# Side-chain substitutions in a nanobody against a gamma-butyrobetaine hydroxylase-like domain

The starting design was a 116-residue nanobody (VHH), modelled against a gamma-butyrobetaine hydroxylase-like N-terminal domain-containing protein from unclassified Bacteroidota. All structures and binding effects described here are computed estimates that await experimental confirmation.

Target sequence: MSISFEISEIDVDTASQTLSIVWNDGETSFFPFDGLRKVCPCVFCRGGHEYMGKKMDPAELAKPAQREWRIRSVKPMGNYAIQIVWNDGHDSGLYRFEALRQLWEEFKLLEKT

Starting nanobody sequence: QVQLVESGGGLVRTGGSLRLSCAASGSGVRIFLAKWYRQAPGLQREWIATIFFPGAMRYASSVEGRFTGSRENEETVYLYLNNLEPEDTAVYYCEVFDLSSQRSYWGQGTQVTVSS

Predicted complex (target, then binder):
Amino acid sequence: MSISFEISEIDVDTASQTLSIVWNDGETSFFPFDGLRKVCPCVFCRGGHEYMGKKMDPAELAKPAQREWRIRSVKPMGNYAIQIVWNDGHDSGLYRFEALRQLWEEFKLLEKT
Amino acid sequence: QVQLVESGGGLVRTGGSLRLSCAASGSGVRIFLAKWYRQAPGLQREWIATIFFPGAMRYASSVEGRFTGSRENEETVYLYLNNLEPEDTAVYYCEVFDLSSQRSYWGQGTQVTVSS
Repeated sequence: MSISFEISEIDVDTASQTLSIVWNDGETSFFPFDGLRKVCPCVFCRGGHEYMGKKMDPAELAKPAQREWRIRSVKPMGNYAIQIVWNDGHDSGLYRFEALRQLWEEFKLLEKT
Repeated sequence: QVQLVESGGGLVRTGGSLRLSCAASGSGVRIFLAKWYRQAPGLQREWIATIFFPGAMRYASSVEGRFTGSRENEETVYLYLNNLEPEDTAVYYCEVFDLSSQRSYWGQGTQVTVSS
């Protein structure tokens, strides 16, 4: 049985540079803007079509931010992804819900207890 | 129920230092993310820091290099305020996200007053 992740709520907090997602299972995830931009899944950011299958690396979320970003909009794409439009005009990344959820689960595991 | 207790504020001279504390009461708390804000009289609340405890940290430009956030353990976070200036006078607030409860909590605020 596969689990389908859906997004109930998205908050874009420019001041704190944090995107948050409330999932259909009630969990909330948090993504720093700069890390989220660094893991953009588009062909351009990946360096070519051959690299489109690489997963987003959670270690990029754990790095100190190198720059400030603004997100101009977050658009739902069907029932499976979001498109993020960044202040530099970049909008070609399609962040799939399952990939974002996996990214969050792995990011949580980087936190050493 | 998780409750946050902020402490460590006070009166300090220009150039001084303070350590603010934000401590969760309750068993099983695991703070993953802390955000710090401040509000000076007559002004809007200002974000000053976001700390993801896997390592990502970001500070407002007005405090970068002078303020440092850390986590003592899963229940207590600190904000170290160094080289304080009169413009840093404000009530300081923390907001934390607890992985165990999947909720955010706010502290009550602690007053910092920097005298010249």

Residues are numbered sequentially along each chain, without an antibody numbering scheme. The binder's F32, L33, F52, P54, F97 and L99 covered a largely hydrophobic target surface that included F30, P32, W104 and F107. Around this patch, binder K35 formed a salt bridge with target D13, and the framework residue W47 rested against target A15 and S16. Every trial altered the template, meaning the best design up to that point.

## 1. G55->T

In CDR2, binder G55 only grazed target A62. As a result of G55->T, predicted affinity fell sharply. The threonine hydrogen-bonded to the backbone of A62, but binder P54 lost contact with target F107. Glycine may permit a loop shape that a branched residue cannot easily adopt.

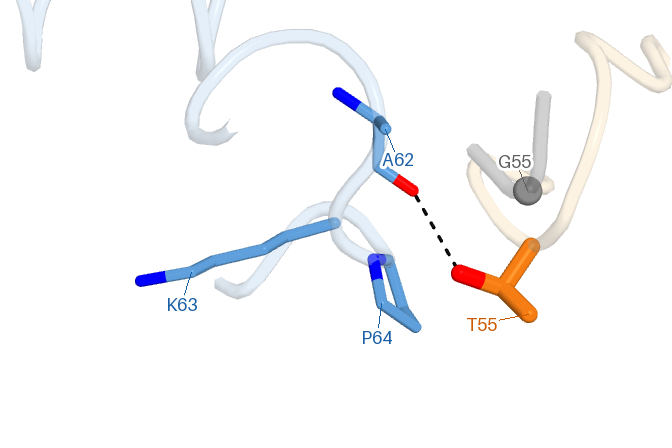
G55->T near target A62, K63 and P64, with the old side chain in gray, the new one in orange and target residues in blue. Dashes in these pictures mark polar contacts in a single prediction; the discussion ignores those that don't recur across predictions.

## 2. Q102->H

In CDR3, binder Q102 lay against target E27 and hydrogen-bonded to the backbone of T28. The Q102->H variant underperformed the template in predicted binding. Histidine merely brushed target E27 and K108, and the bond to T28 disappeared, as did that between binder K35 and target S16. A rigid ring probably reached this strand less well than an amide.

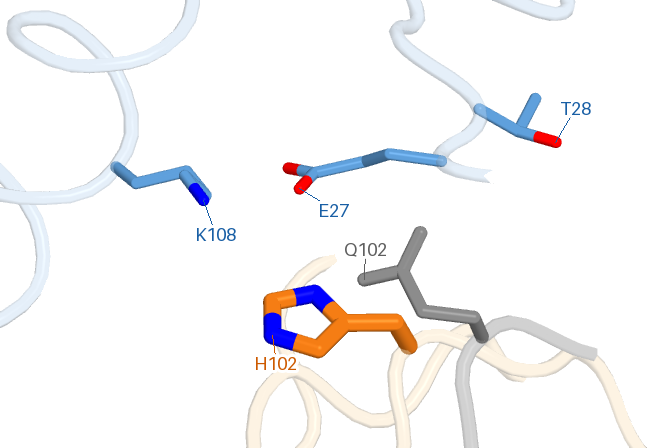
Q102->H beside target E27, T28 and K108.

## 3. Q102->N

The same glutamine, bonded to the backbone of target T28, was shortened to asparagine. The modelled effect of Q102->N was beneficial, and the variant became the template. N102 stayed against target E27 and hydrogen-bonded to the backbones of both G26 and T28, suggesting that the shorter amide fitted this strand better. Elsewhere, binder F52 reached target F31, F97 reached W104, and M57 gained a backbone hydrogen bond with A65.

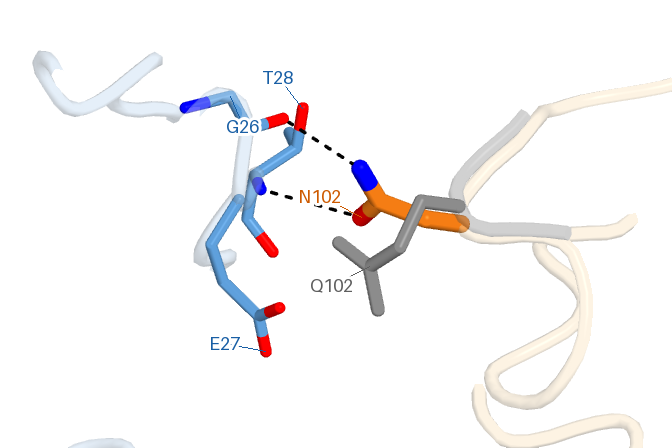
Q102->N beside target G26, E27 and T28.

## 4. F32->L/L33->W/K35->Q

In CDR1, binder F32 contacted target W104, F107 and K108, L33 rested on F30, and K35 engaged D13, S16 and T18. The combination seemed to hurt predicted binding severely. No reliable arrangement of the complex emerged. A smaller group at 32, crowding at 33 or the lost charge at 35 could each have contributed.

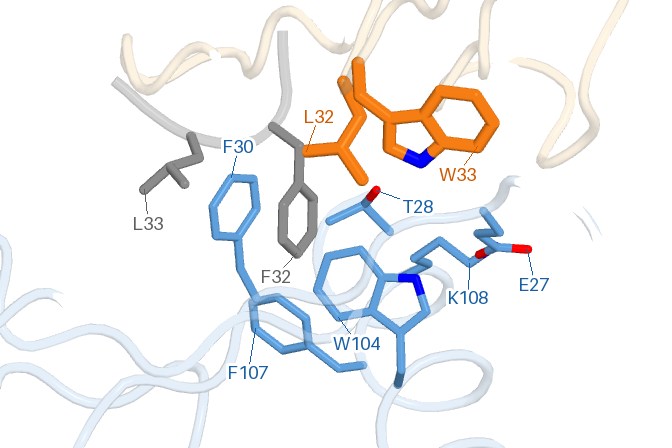
F32->L and L33->W with target E27, T28, F30, W104, F107 and K108.

## 5. R30->Q/T50->R/L99->Y

Binder R30 formed a salt bridge with target E111, T50 hydrogen-bonded to the backbone of S16, and L99 lay against W104 and K108. With these substitutions, binding was expected to drop far below that of the template. The binder could not be placed with confidence. Arginine and tyrosine may have been too large for their sites, although the lost salt bridge was another possible cause.

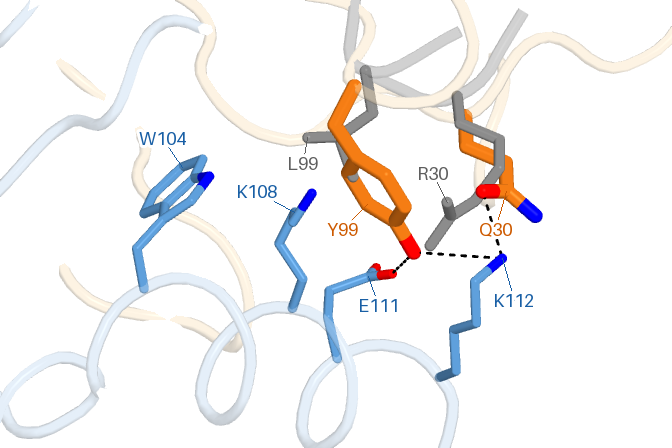
L99->Y and R30->Q with target W104, K108, E111 and K112.

## 6. F52->G/R58->H/L99->Q

Binder F52 spanned target F30, F31, P32 and F107. Binder R58 contacted target A65 and paired with E68, while L99 touched W104 and K108. As a result of the substitutions, computed affinity decreased. The nanobody adopted a different pose, with G52 near target I7 and S8, H58 at S8 and N24, and Q99 against K75 and P76. Removing hydrophobic side chains plausibly released the original site, so the result said little about histidine at 58.

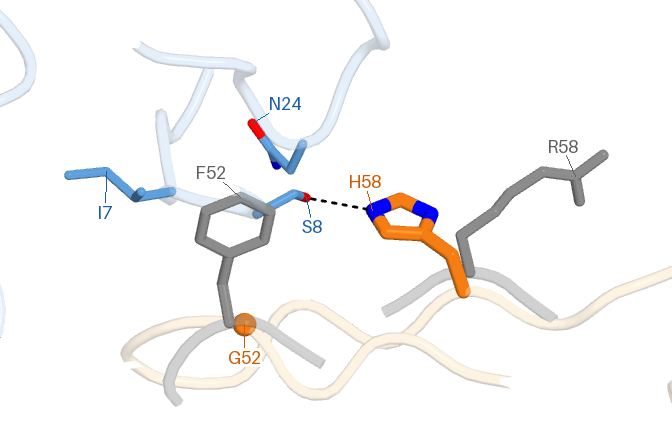
F52->G and R58->H near target I7, S8 and N24, with the old binder laid onto the new pose.

## 7. G55->N

Binder G55 made only slight contact with target A62 and P64. The G55->N variant fell far short of the template in predicted binding. Asparagine gained no firm contact, and binder K35 and T50 both lost their hydrogen bonds to target S16. As with threonine, the added side chain probably displaced CDR2, with effects well beyond the substituted position.

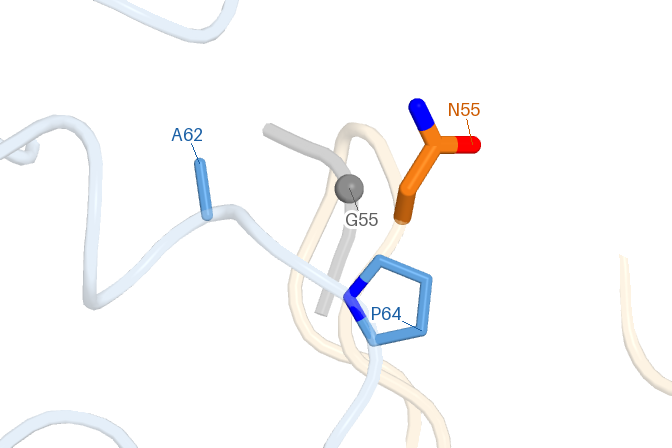
G55->N near target A62 and P64.

## 8. A56->V

Binder A56 sat against target A62, and their backbones were hydrogen-bonded. A56->V was computed to be strongly detrimental. Valine still touched A62, but the backbone bond vanished, along with those from binder M57 to target A65 and from binder T50 to target S16. The extra bulk likely held the chains too far apart.

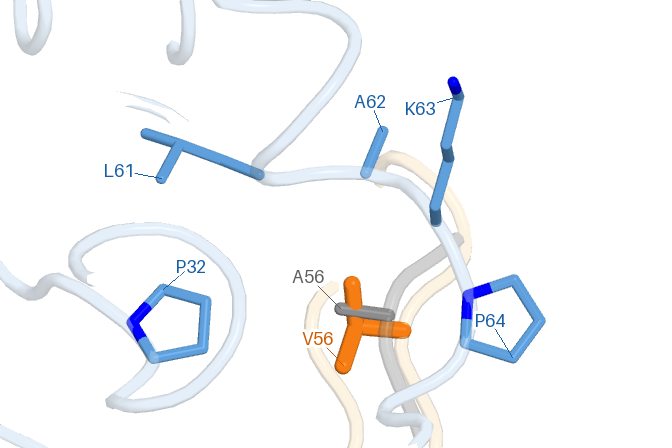
A56->V with target P32, L61, A62, K63 and P64.

## 9. M57->E/R58->Y/S104->T

Binder M57 shared a backbone hydrogen bond with target A65, R58 contacted A65 and formed a salt bridge with E68, and S104 skimmed F30. Together the substitutions seemed to help predicted binding, and all were carried forward. Y58 lay against target Q17, P32, D34 and A65 and hydrogen-bonded to the backbone of D34, while binder E57 and T104 made only marginal contact. The ring's broader footprint may have offset the lost salt bridge, but this trial could not apportion the gain.

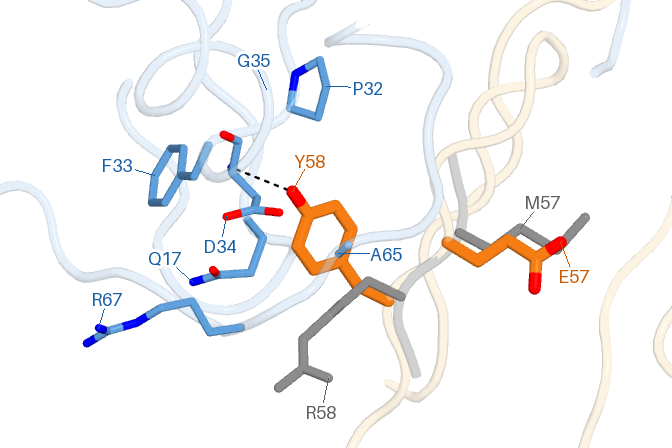
R58->Y and M57->E with target Q17, P32, F33, D34, G35, A65 and R67.

## 10. L33->E/F52->Y/P54->V

Binder L33 touched target F30, F52 covered F30, F31, P32 and F107, and P54 met A62, F107 and L110. Binding of this variant was expected to weaken greatly. The model gave no dependable pose. Burying a carboxylate or hydroxyl in a hydrophobic patch is often costly, and losing proline may also have loosened CDR2.

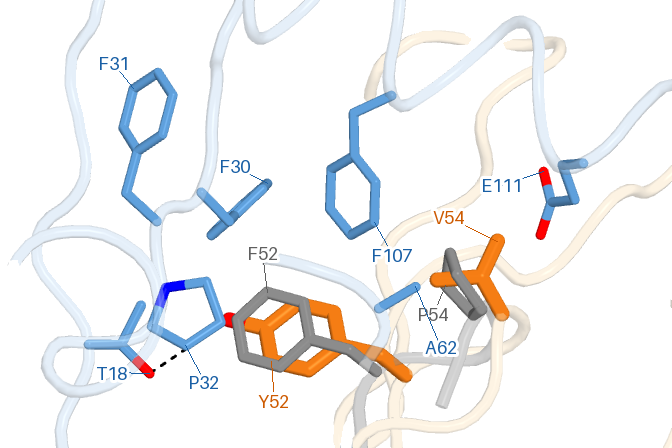
P54->V and F52->Y with target T18, F30, F31, P32, A62, F107 and E111.

## 11. E57->M

Binder E57, which lightly touched target P64 and A65, was returned to methionine. As a result, predicted affinity decreased. M57 made the same faint contacts, so they did not explain the difference. The reversion nevertheless suggested that glutamate had contributed to the gain in trial 9.

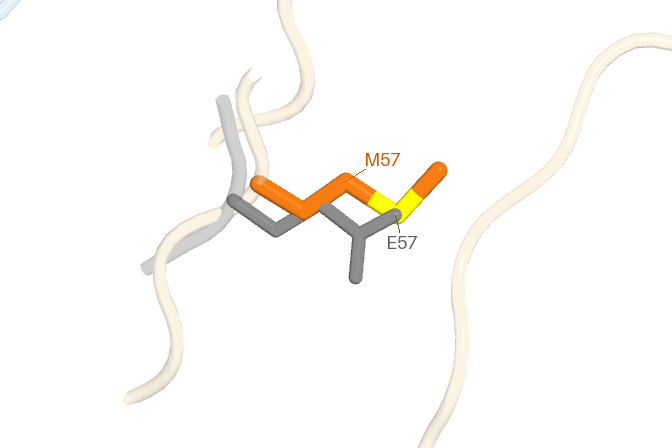
E57->M, with no target residue close enough to be drawn.

## 12. L33->M/F97->R/N102->H

Binder L33 rested on target F30, F97 lay across T28, F30 and W104, and N102 bonded to the backbones of G26 and T28. The variant underperformed the template by a wide margin in predicted binding. Its placement on the target was uncertain. A charge beside the target's aromatic rings was a plausible liability, and histidine at 102 had already been unfavorable alone.

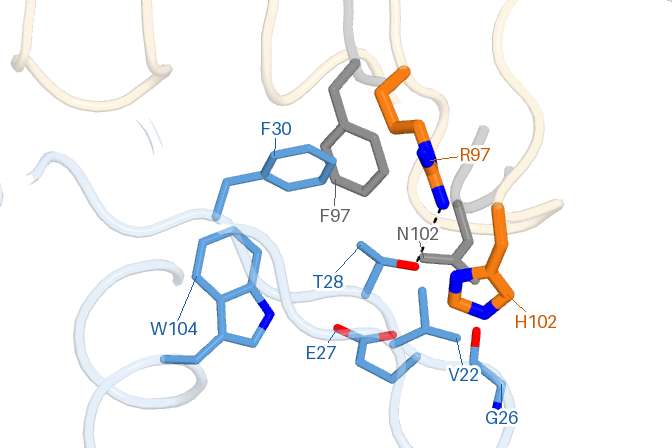
N102->H and F97->R with target V22, G26, E27, T28, F30 and W104.

## 13. Y58->H

Binder Y58 contacted target Q17, P32, D34 and A65 and hydrogen-bonded to the backbone of D34. The modelled effect of Y58->H was beneficial, and histidine entered the template. H58 gave up the bond and settled against target Q17, A65 and E68. Binder E57 gained a backbone hydrogen bond with target A65, and binder A56 returned to target A62. The smaller ring may have let CDR2 sit closer to this stretch of the target.

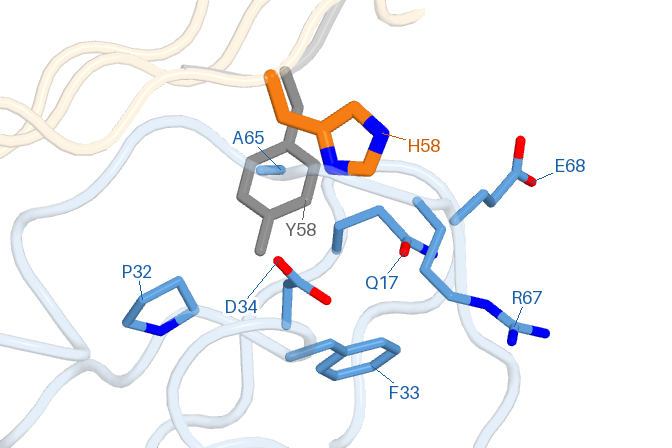
Y58->H with target Q17, P32, F33, D34, A65, R67 and E68.

## 14. K35->F/E57->V/N102->H

Binder K35 paired with target D13 and hydrogen-bonded to S16 and T18. Binder E57 touched target P64 and bonded to A65, while N102 held the backbones of G26 and T28. These substitutions seemed to hurt predicted binding badly. F35 kept only contact with target S16, V57 lost the backbone bond, and H102 bonded to E27 in place of its former partners. The combined loss of polar anchors probably outweighed new salt bridges from binder R30 and R71 to target E111.

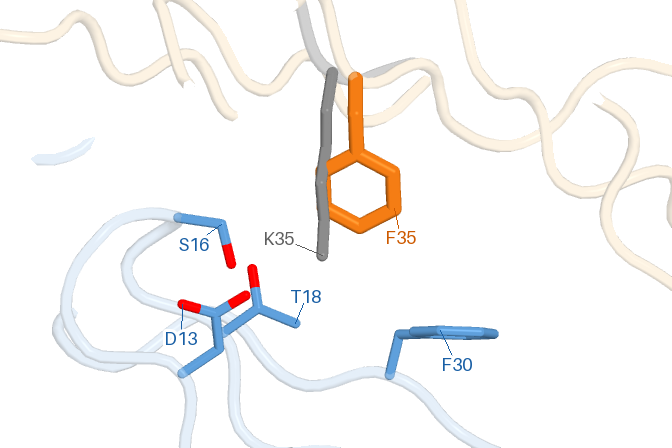
K35->F with target D13, S16, T18 and F30.

## 15. L33->I/E57->M/L99->T

Binder L33 lay against target F30, E57 engaged P64 and A65, and L99 contacted W104 and K108. Binding was expected to decline steeply relative to the template. I33 retained F30, but M57 lost P64 and T99 no longer reached W104. Binder F52 also withdrew from target T18 and F31. Poorer hydrophobic coverage may have compounded the penalty already seen for methionine at 57.

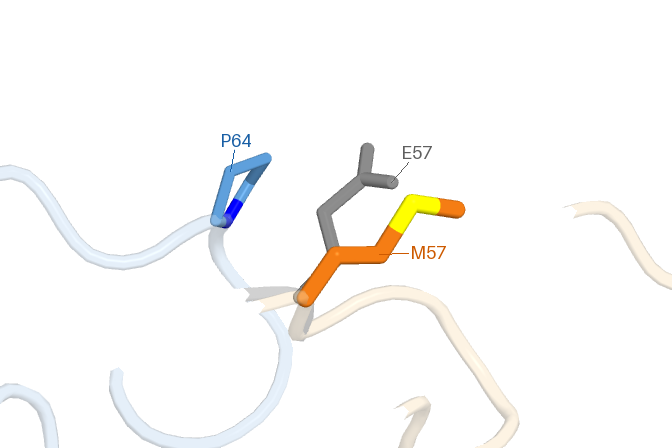
E57->M beside target P64.

## 16. P54->S/F97->V/N102->F

Binder P54 contacted target F107 and L110 and made backbone hydrogen bonds with T113. Binder F97 covered target T28, F30 and W104, and N102 bonded to G26 and T28. As a result of the substitutions, computed affinity dropped heavily. No trustworthy pose was obtained. Smaller residues at 54 and 97 would cover less hydrophobic surface, and phenylalanine cannot replace an amide's hydrogen bonds, but these effects were not separated.

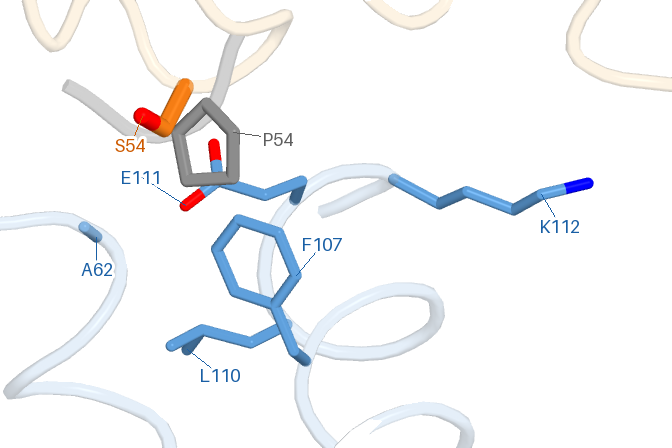
P54->S with target A62, F107, L110, E111 and K112.

## The resulting design and the target's preferences

The best design came from trial 13 and differed from the start by M57->E/R58->H/Q102->N/S104->T. It was predicted to bind far better, through a confidently modelled interface. The contribution of binder T104 was never isolated.

Final nanobody sequence: QVQLVESGGGLVRTGGSLRLSCAASGSGVRIFLAKWYRQAPGLQREWIATIFFPGAEHYASSVEGRFTGSRENEETVYLYLNNLEPEDTAVYYCEVFDLSSNRTYWGQGTQVTVSS

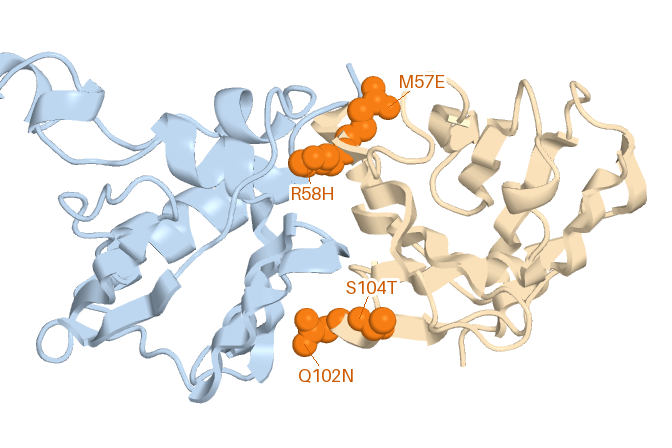
The whole final complex, with the target in pale blue, the binder in pale orange and the side chains that differ from the start as orange spheres.

The predictions favored a hydrophobic core of binder F32, L33, F52, P54, F97 and L99 over the target surface around F30, W104 and F107. Variants that shrank these residues or introduced polar groups fared poorly, although always with several substitutions at once. At the rim, the favored design kept binder K35 facing target D13, S16 and T18, and T50 bonded to the backbone of S16.

Single substitutions gave firmer guidance. The predictions preferred a short amide at binder position 102 to meet the backbones of target G26 and T28, histidine over tyrosine at 58, and glutamate over methionine at 57. They also favored keeping binder G55 and A56 small, where CDR2 runs close to target A62. Added bulk at 55 or 56, histidine at 102 and charge within the hydrophobic core were the changes to avoid.